The target is a tetratricopeptide repeat protein from Actinomycetes: MVGLGLLLDEKDLPEEAKHWIRKAAKKSDSEAMLILAILLRNTGHLEEAEHWLRKAVEQGNTNASVALGLLLQDTERTEEAEHWLRKAADAGNTIAMNNLGALLRETGRAEEAGHWFRLALKAQDSD

The starting design is a 76-residue minibinder: DDDDDDEDEEEEELEERLWRQASNGGFRWKALARSVAKRLRRRRRASPDDDDDDDDDDEEEEEEALIRALLALLRA

Structure prediction before any mutation:
Amino acid sequence: MVGLGLLLDEKDLPEEAKHWIRKAAKKSDSEAMLILAILLRNTGHLEEAEHWLRKAVEQGNTNASVALGLLLQDTERTEEAEHWLRKAADAGNTIAMNNLGALLRETGRAEEAGHWFRLALKAQDSD
Amino acid sequence: DDDDDDEDEEEEELEERLWRQASNGGFRWKALARSVAKRLRRRRRASPDDDDDDDDDDEEEEEEALIRALLALLRA
């Protein structure tokens, strides 16, 4: 398990949380992969975080697509980030719509950014 | 005529708020972490372990500890 040993050695993480992550990783749970990646990213293990995010995306986790986009954006891989944010936004993920809009605005595509922000607002109101 | 102007102003204000939130790198990851935590809590409540015995309290404690750790780590 790439990166799992690094995280399980983290002393700030409670033993109960480590136990949950270990159990969920054995089941190939895409939410566990996403959580593992978020924790790895937070501790500076970016290559390992990307590995787990790509696995979670393969299992159809759209929040993992968002996380992958954010990680790529944080590491200045903006064109790749846009791809994953757009894929998640097309699937209806409101967080992705907001972040895609922000990325588009930052890169000078304000009209397209507005489109995605308006979709995000409508999705929030449809509760 | 000027009805569209009122709607455009409100929409532009909301879009600018979303832009400011999404442009904050810490906010982006915290928003995602909160969404993940919410999904975990919903998944636990939808679990069919309502027919379980006394041991279910430990699993709930483990999941809440993870959620707290996740949110706490994103503050650092």

The site runs across a row of target helices. Binder helix 1 lies against target F117 and L121, with R105 and R118 nearby. Helix 2 sets W29, L32 and V36 into a largely hydrophobic stretch around target L34, A67 and L70, while helix 3 reaches from target W20 to N42.

All structures here are computer models, and every binding outcome is predicted from them rather than measured. Each variant carries one or more swaps in the template, the best design so far, and is compared with it.

E15K, in helix 1, is predicted to be neutral. The glutamate rests against target F117 and forms a salt bridge with R118. Lysine keeps F117 and reaches target L121, but brings its positive charge close to R118. Either these changes offset each other or the salt bridge contributes little.

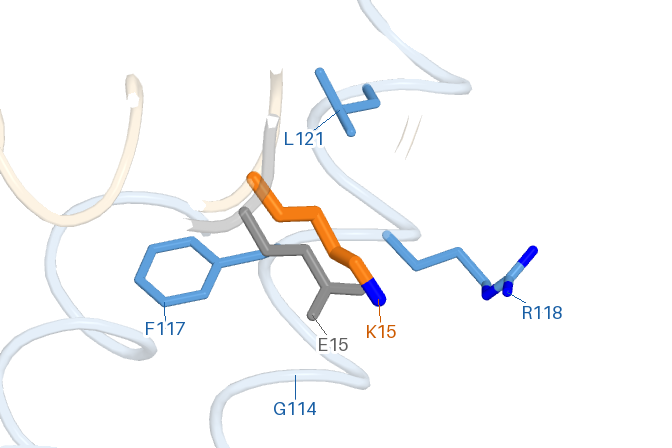
E15K near target F117, R118 and L121, with the old side chain gray, the new one orange and target residues blue. In every panel, a dashed line is a polar contact in that particular model; only those that persist from model to model count as bonds in the text.

E11Y with E15S also leaves predicted binding about the same. Position 11 shifts from target R118 to L121, while the short serine gives up target F117 and the R118 salt bridge, only grazing R105. This edge of the interface seems forgiving.

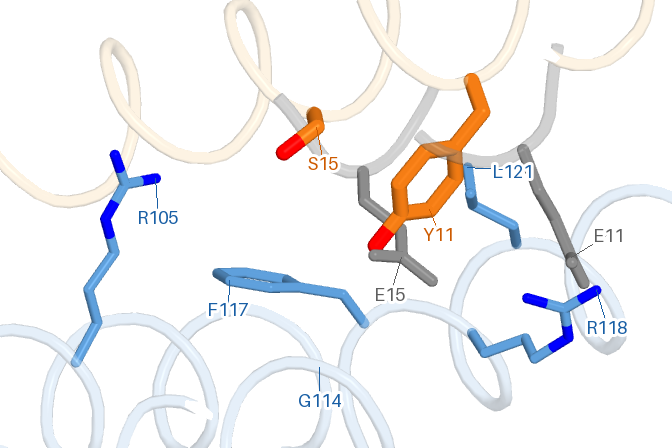
E11Y and E15S with target R105, F117, R118 and L121.

The combination of E15Y, R28F and L32W is predicted to be deleterious. In the template, R28 makes polar links to target Q73 and E106, and L32 nestles against target N63, V66 and A67. Phenylalanine cannot replace those links, and tryptophan may be too bulky. The variant cannot be placed reliably on the target, however, so both explanations are conjecture.

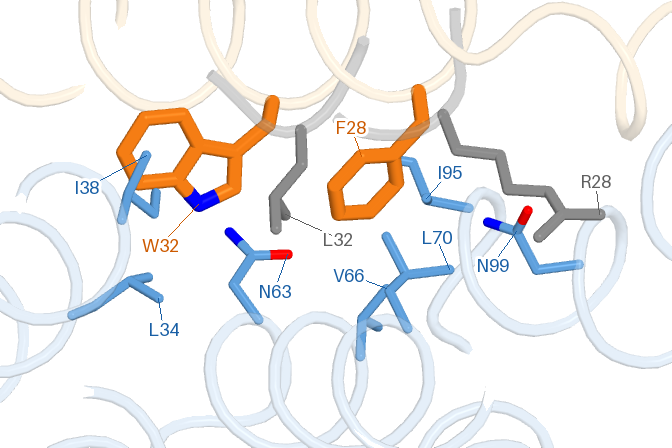
L32W and R28F, overlaid on the template's pose, among target N63, V66, L70 and N99.

S35I, in helix 2, makes no appreciable difference to the calculation. Serine brushes target N63 and I95. The larger isoleucine settles against I95, but binder L32 loses contact with target V66, perhaps cancelling any gain.

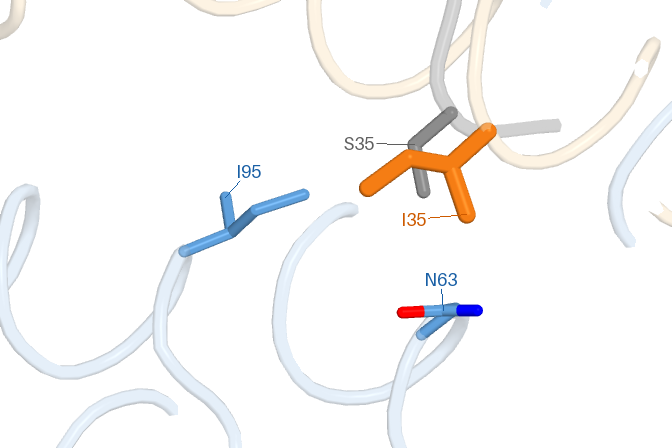
S35I beside target N63 and I95.

Near the end of helix 3, L74M is computed to be neutral. Leucine only skims target I38, R41 and N42. The flexible methionine meets N42 more fully, while binder L73 loses its backbone hydrogen bond to that residue.

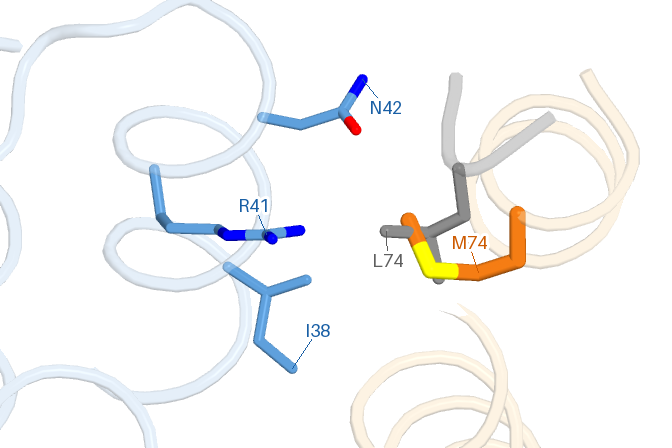
L74M with target I38, R41 and N42.

A variant carrying L32N, S35A and A69Q is predicted to bind worse. Its model gives no dependable placement from which to read new contacts. A polar asparagine plausibly suits target V66 and A67 less well than leucine does, but the swaps at 35, near target I95, and 69, against target P14, could also contribute.

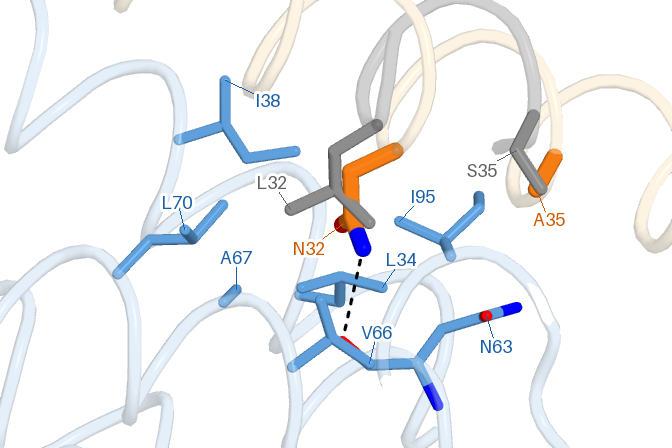
L32N and S35A near target N63, V66, A67 and I95.

E11D plus E15Q is predicted to bind about as well as the template. The salt bridge to target R118 passes from position 15 to the new aspartate, and glutamine stays against target F117. Elsewhere, binder S23 gains a hydrogen bond to target E106 as binder L73 loses its bond to target N42.

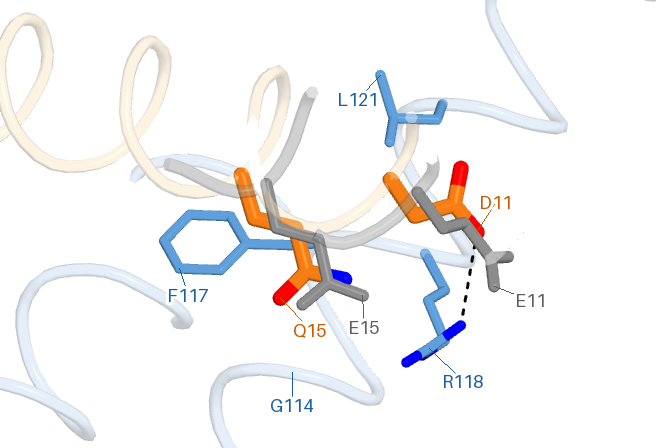
E11D and E15Q beside target F117, R118 and L121.

The calculation is indifferent to L14I. Both isomers offer a hydrophobic surface to target L121, and the difference in branching seems unimportant there.

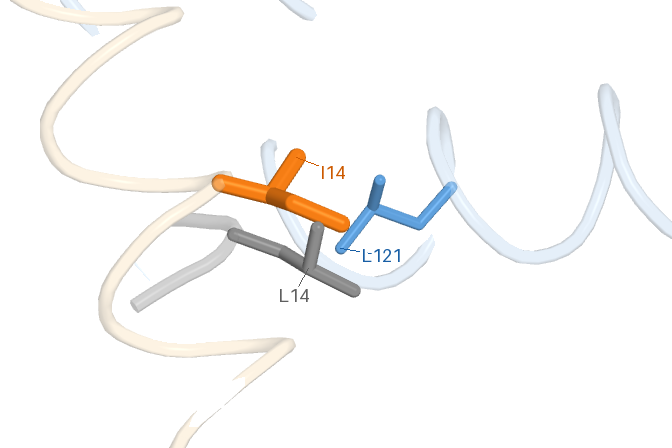
L14I next to target L121.

E63D, in helix 3, is predicted to be neutral. The shorter acid leaves target W20 and sits near the like charge of target D29. Contacts shift elsewhere too: binder L40 loses target W20 and I35, while binder L70 picks up I35. The gains and losses may balance.

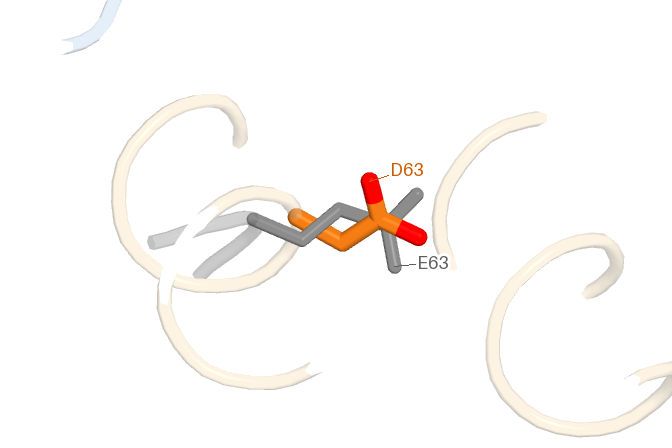
E63D, with the old binder overlaid on the new pose and no target residue near enough to draw.

Pairing L14M with E16Q has little computed effect. Methionine takes over leucine's contact with target L121. Glutamine gives up the salt bridge to target R105 and hardly reaches it, suggesting that this charge pair is dispensable.

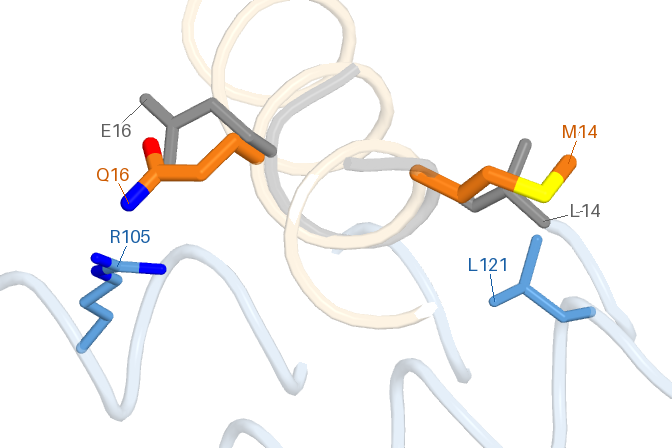
L14M and E16Q with target R105 and L121.

D54Q with L73I is neither favored nor disfavored by the calculation. Position 54 lies in a loop and has no lasting contact with the target in either form. At 73, isoleucine leans on target N42, replacing leucine's contact with target L39 and its backbone hydrogen bond to N42.

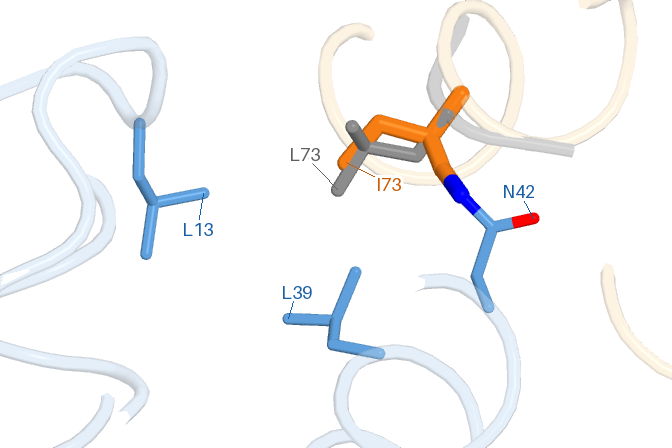
L73I near target L13, L39 and N42.

Together, E11Y and L14I are predicted to be neutral. Tyrosine leaves target R118 to join residue 14 against target L121, and binder S23 gains a hydrogen bond to target E106, with no evident benefit. The starting design is still the template.

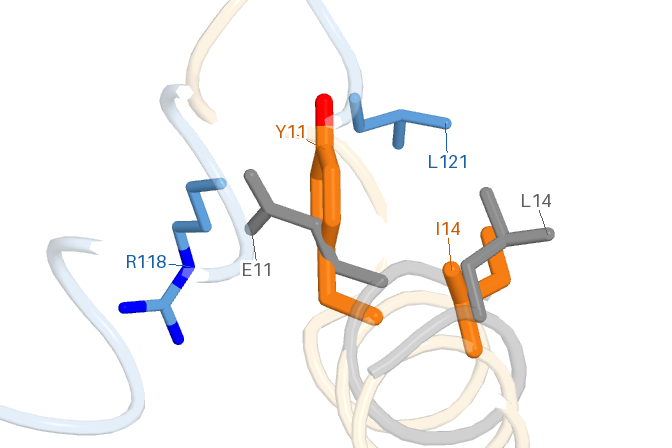
E11Y and L14I beside target R118 and L121.

W19Y, in helix 1, is predicted to bind more tightly. Tryptophan lies against target A102, R105 and F117. Tyrosine preserves those contacts and also reaches target E106, forming a hydrogen bond, while binder A22 gains contact with target N99. The likely advantage is a ring that still covers the nonpolar surface, tipped with a hydroxyl that can donate to a carboxylate. This variant becomes the template.

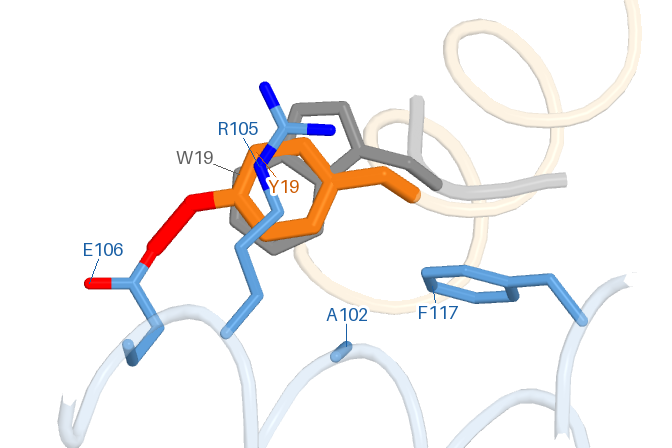
W19Y among target A102, R105, E106 and F117.

The set A22K, E63P and L74Y is computed to be unfavorable. Lysine keeps alanine's contact with target N98 but loses N99. Proline leaves target W20 and, lacking a backbone NH, may disturb helix 3. Tyrosine does settle against target I38, but the salt bridge from binder E62 to target K23 disappears. No one swap can be blamed, and none is kept.

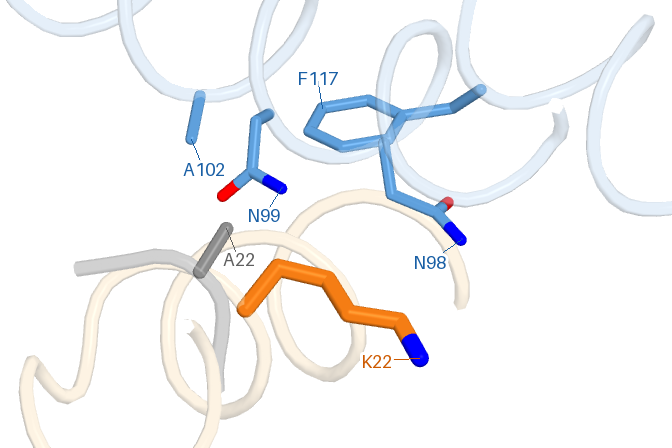
A22K near target N98, N99, A102 and F117.

With E62I and A76Q, the binder is predicted to bind far better. E62, in helix 3, touches target E16, H19 and W20 and pairs with K23. Isoleucine instead sits against target W20 and A24. Binder D58 takes over the salt bridge to K23, and both it and binder E61 now meet W20.

The terminal residue 76 goes from no sustained contact to a glancing one with target D9. A hydrophobic side chain on a hydrophobic patch therefore makes E62I the likelier cause, although neither swap is tested alone. Both enter the template.

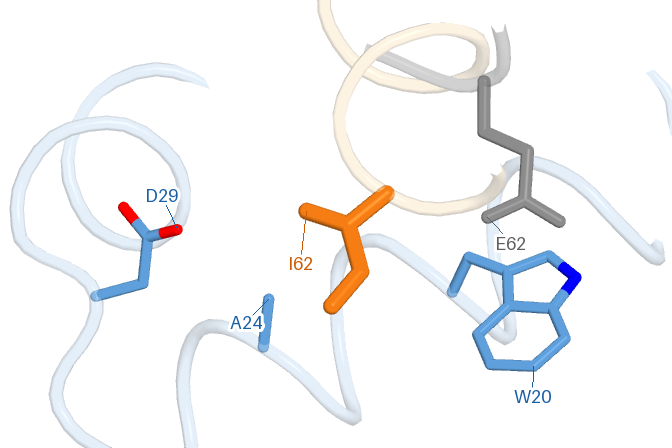
E62I with target W20, A24 and D29, the old binder overlaid on the new pose.

S23Q, in helix 1, leaves the prediction essentially unchanged. Serine is only just within reach of target A102 and E106, whereas glutamine lies along E106 and hydrogen-bonds to it. Such a bond may do little more than replace one with water. The template keeps its serine.

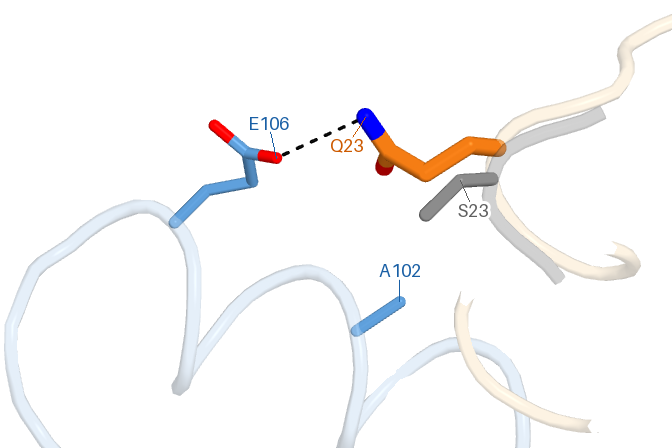
S23Q beside target A102 and E106.

Combining E15I, A72H and L73I is predicted to be beneficial. Position 15 still contacts target F117, now with a nonpolar side chain, and position 73 still contacts target I38 and L39. The clearest change is at 72, where histidine trades alanine's contact with target D9 for D12 and L13, and hydrogen-bonds to the backbone of target E10. That hold on the target's loop may explain the gain, but the histidine is never tested separately. All three swaps are carried forward.

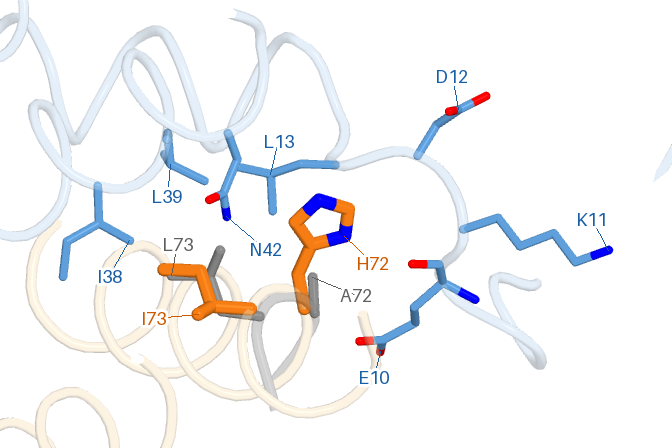
A72H and L73I with target E10, D12, L13, I38 and L39.

D2F is computed to be neutral. Neither aspartate nor phenylalanine engages the target consistently from this N-terminal loop, and the swap is not kept.

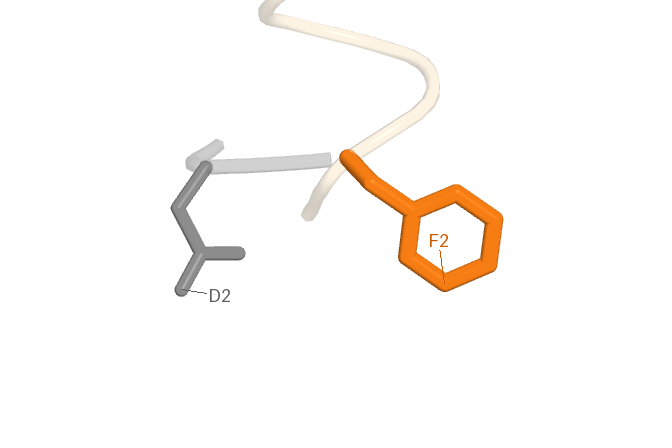
D2F, with the old binder overlaid on the new pose and no target residue within drawing range.

The best design overall carries E15I, W19Y, E62I, A72H, L73I and A76Q. Its interface is modeled with confidence, and it is predicted to bind far more tightly than the starting design.

Its sequence is: DDDDDDEDEEEEELIERLYRQASNGGFRWKALARSVAKRLRRRRRASPDDDDDDDDDDEEEIEEALIRALLHILRQ

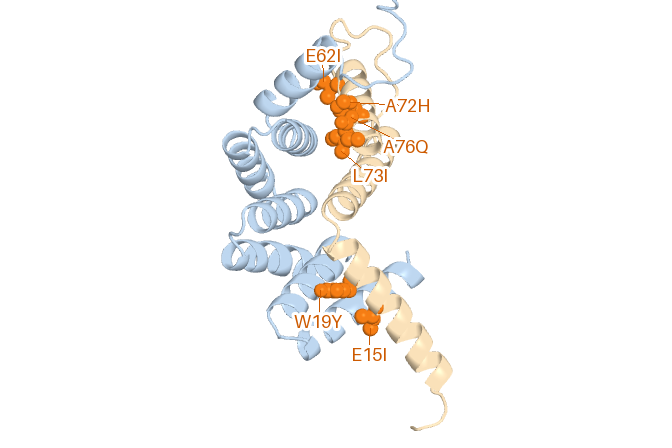
The whole final complex, with the target pale blue, the binder pale orange and side chains that differ from the start as orange spheres.

For this target, the predictions favor hydrophobic contacts along all three binder helices, bordered by well-placed polar groups. In helix 1, that means L18 against target F117 and L121, and a tyrosine at 19 that can hydrogen-bond to target E106. Binder positions 11, 14, 15 and 16 tolerate change, and their salt bridges appear optional.

In helix 2, the favored design keeps W29, L32 and V36 on the central nonpolar surface. Binder R28 and W29 bond to target D74, while binder R39 and R43 pair with target E31 and D29. In helix 3, the predictions favor a branched hydrophobic residue at 62 against target W20 and A24, aliphatic residues at 66, 70 and 73, and histidine at 72 beside the target's E10 loop. The evidence for 62 and 72 comes from combined swaps.

The calculation disfavors the combinations that put a bulky or polar residue at 32, one of which also removes R28, and the one that joins proline at 63 with larger residues at 22 and 74. It gives no reward for the swaps in loops away from the target, and an added contact does not by itself ensure tighter predicted binding.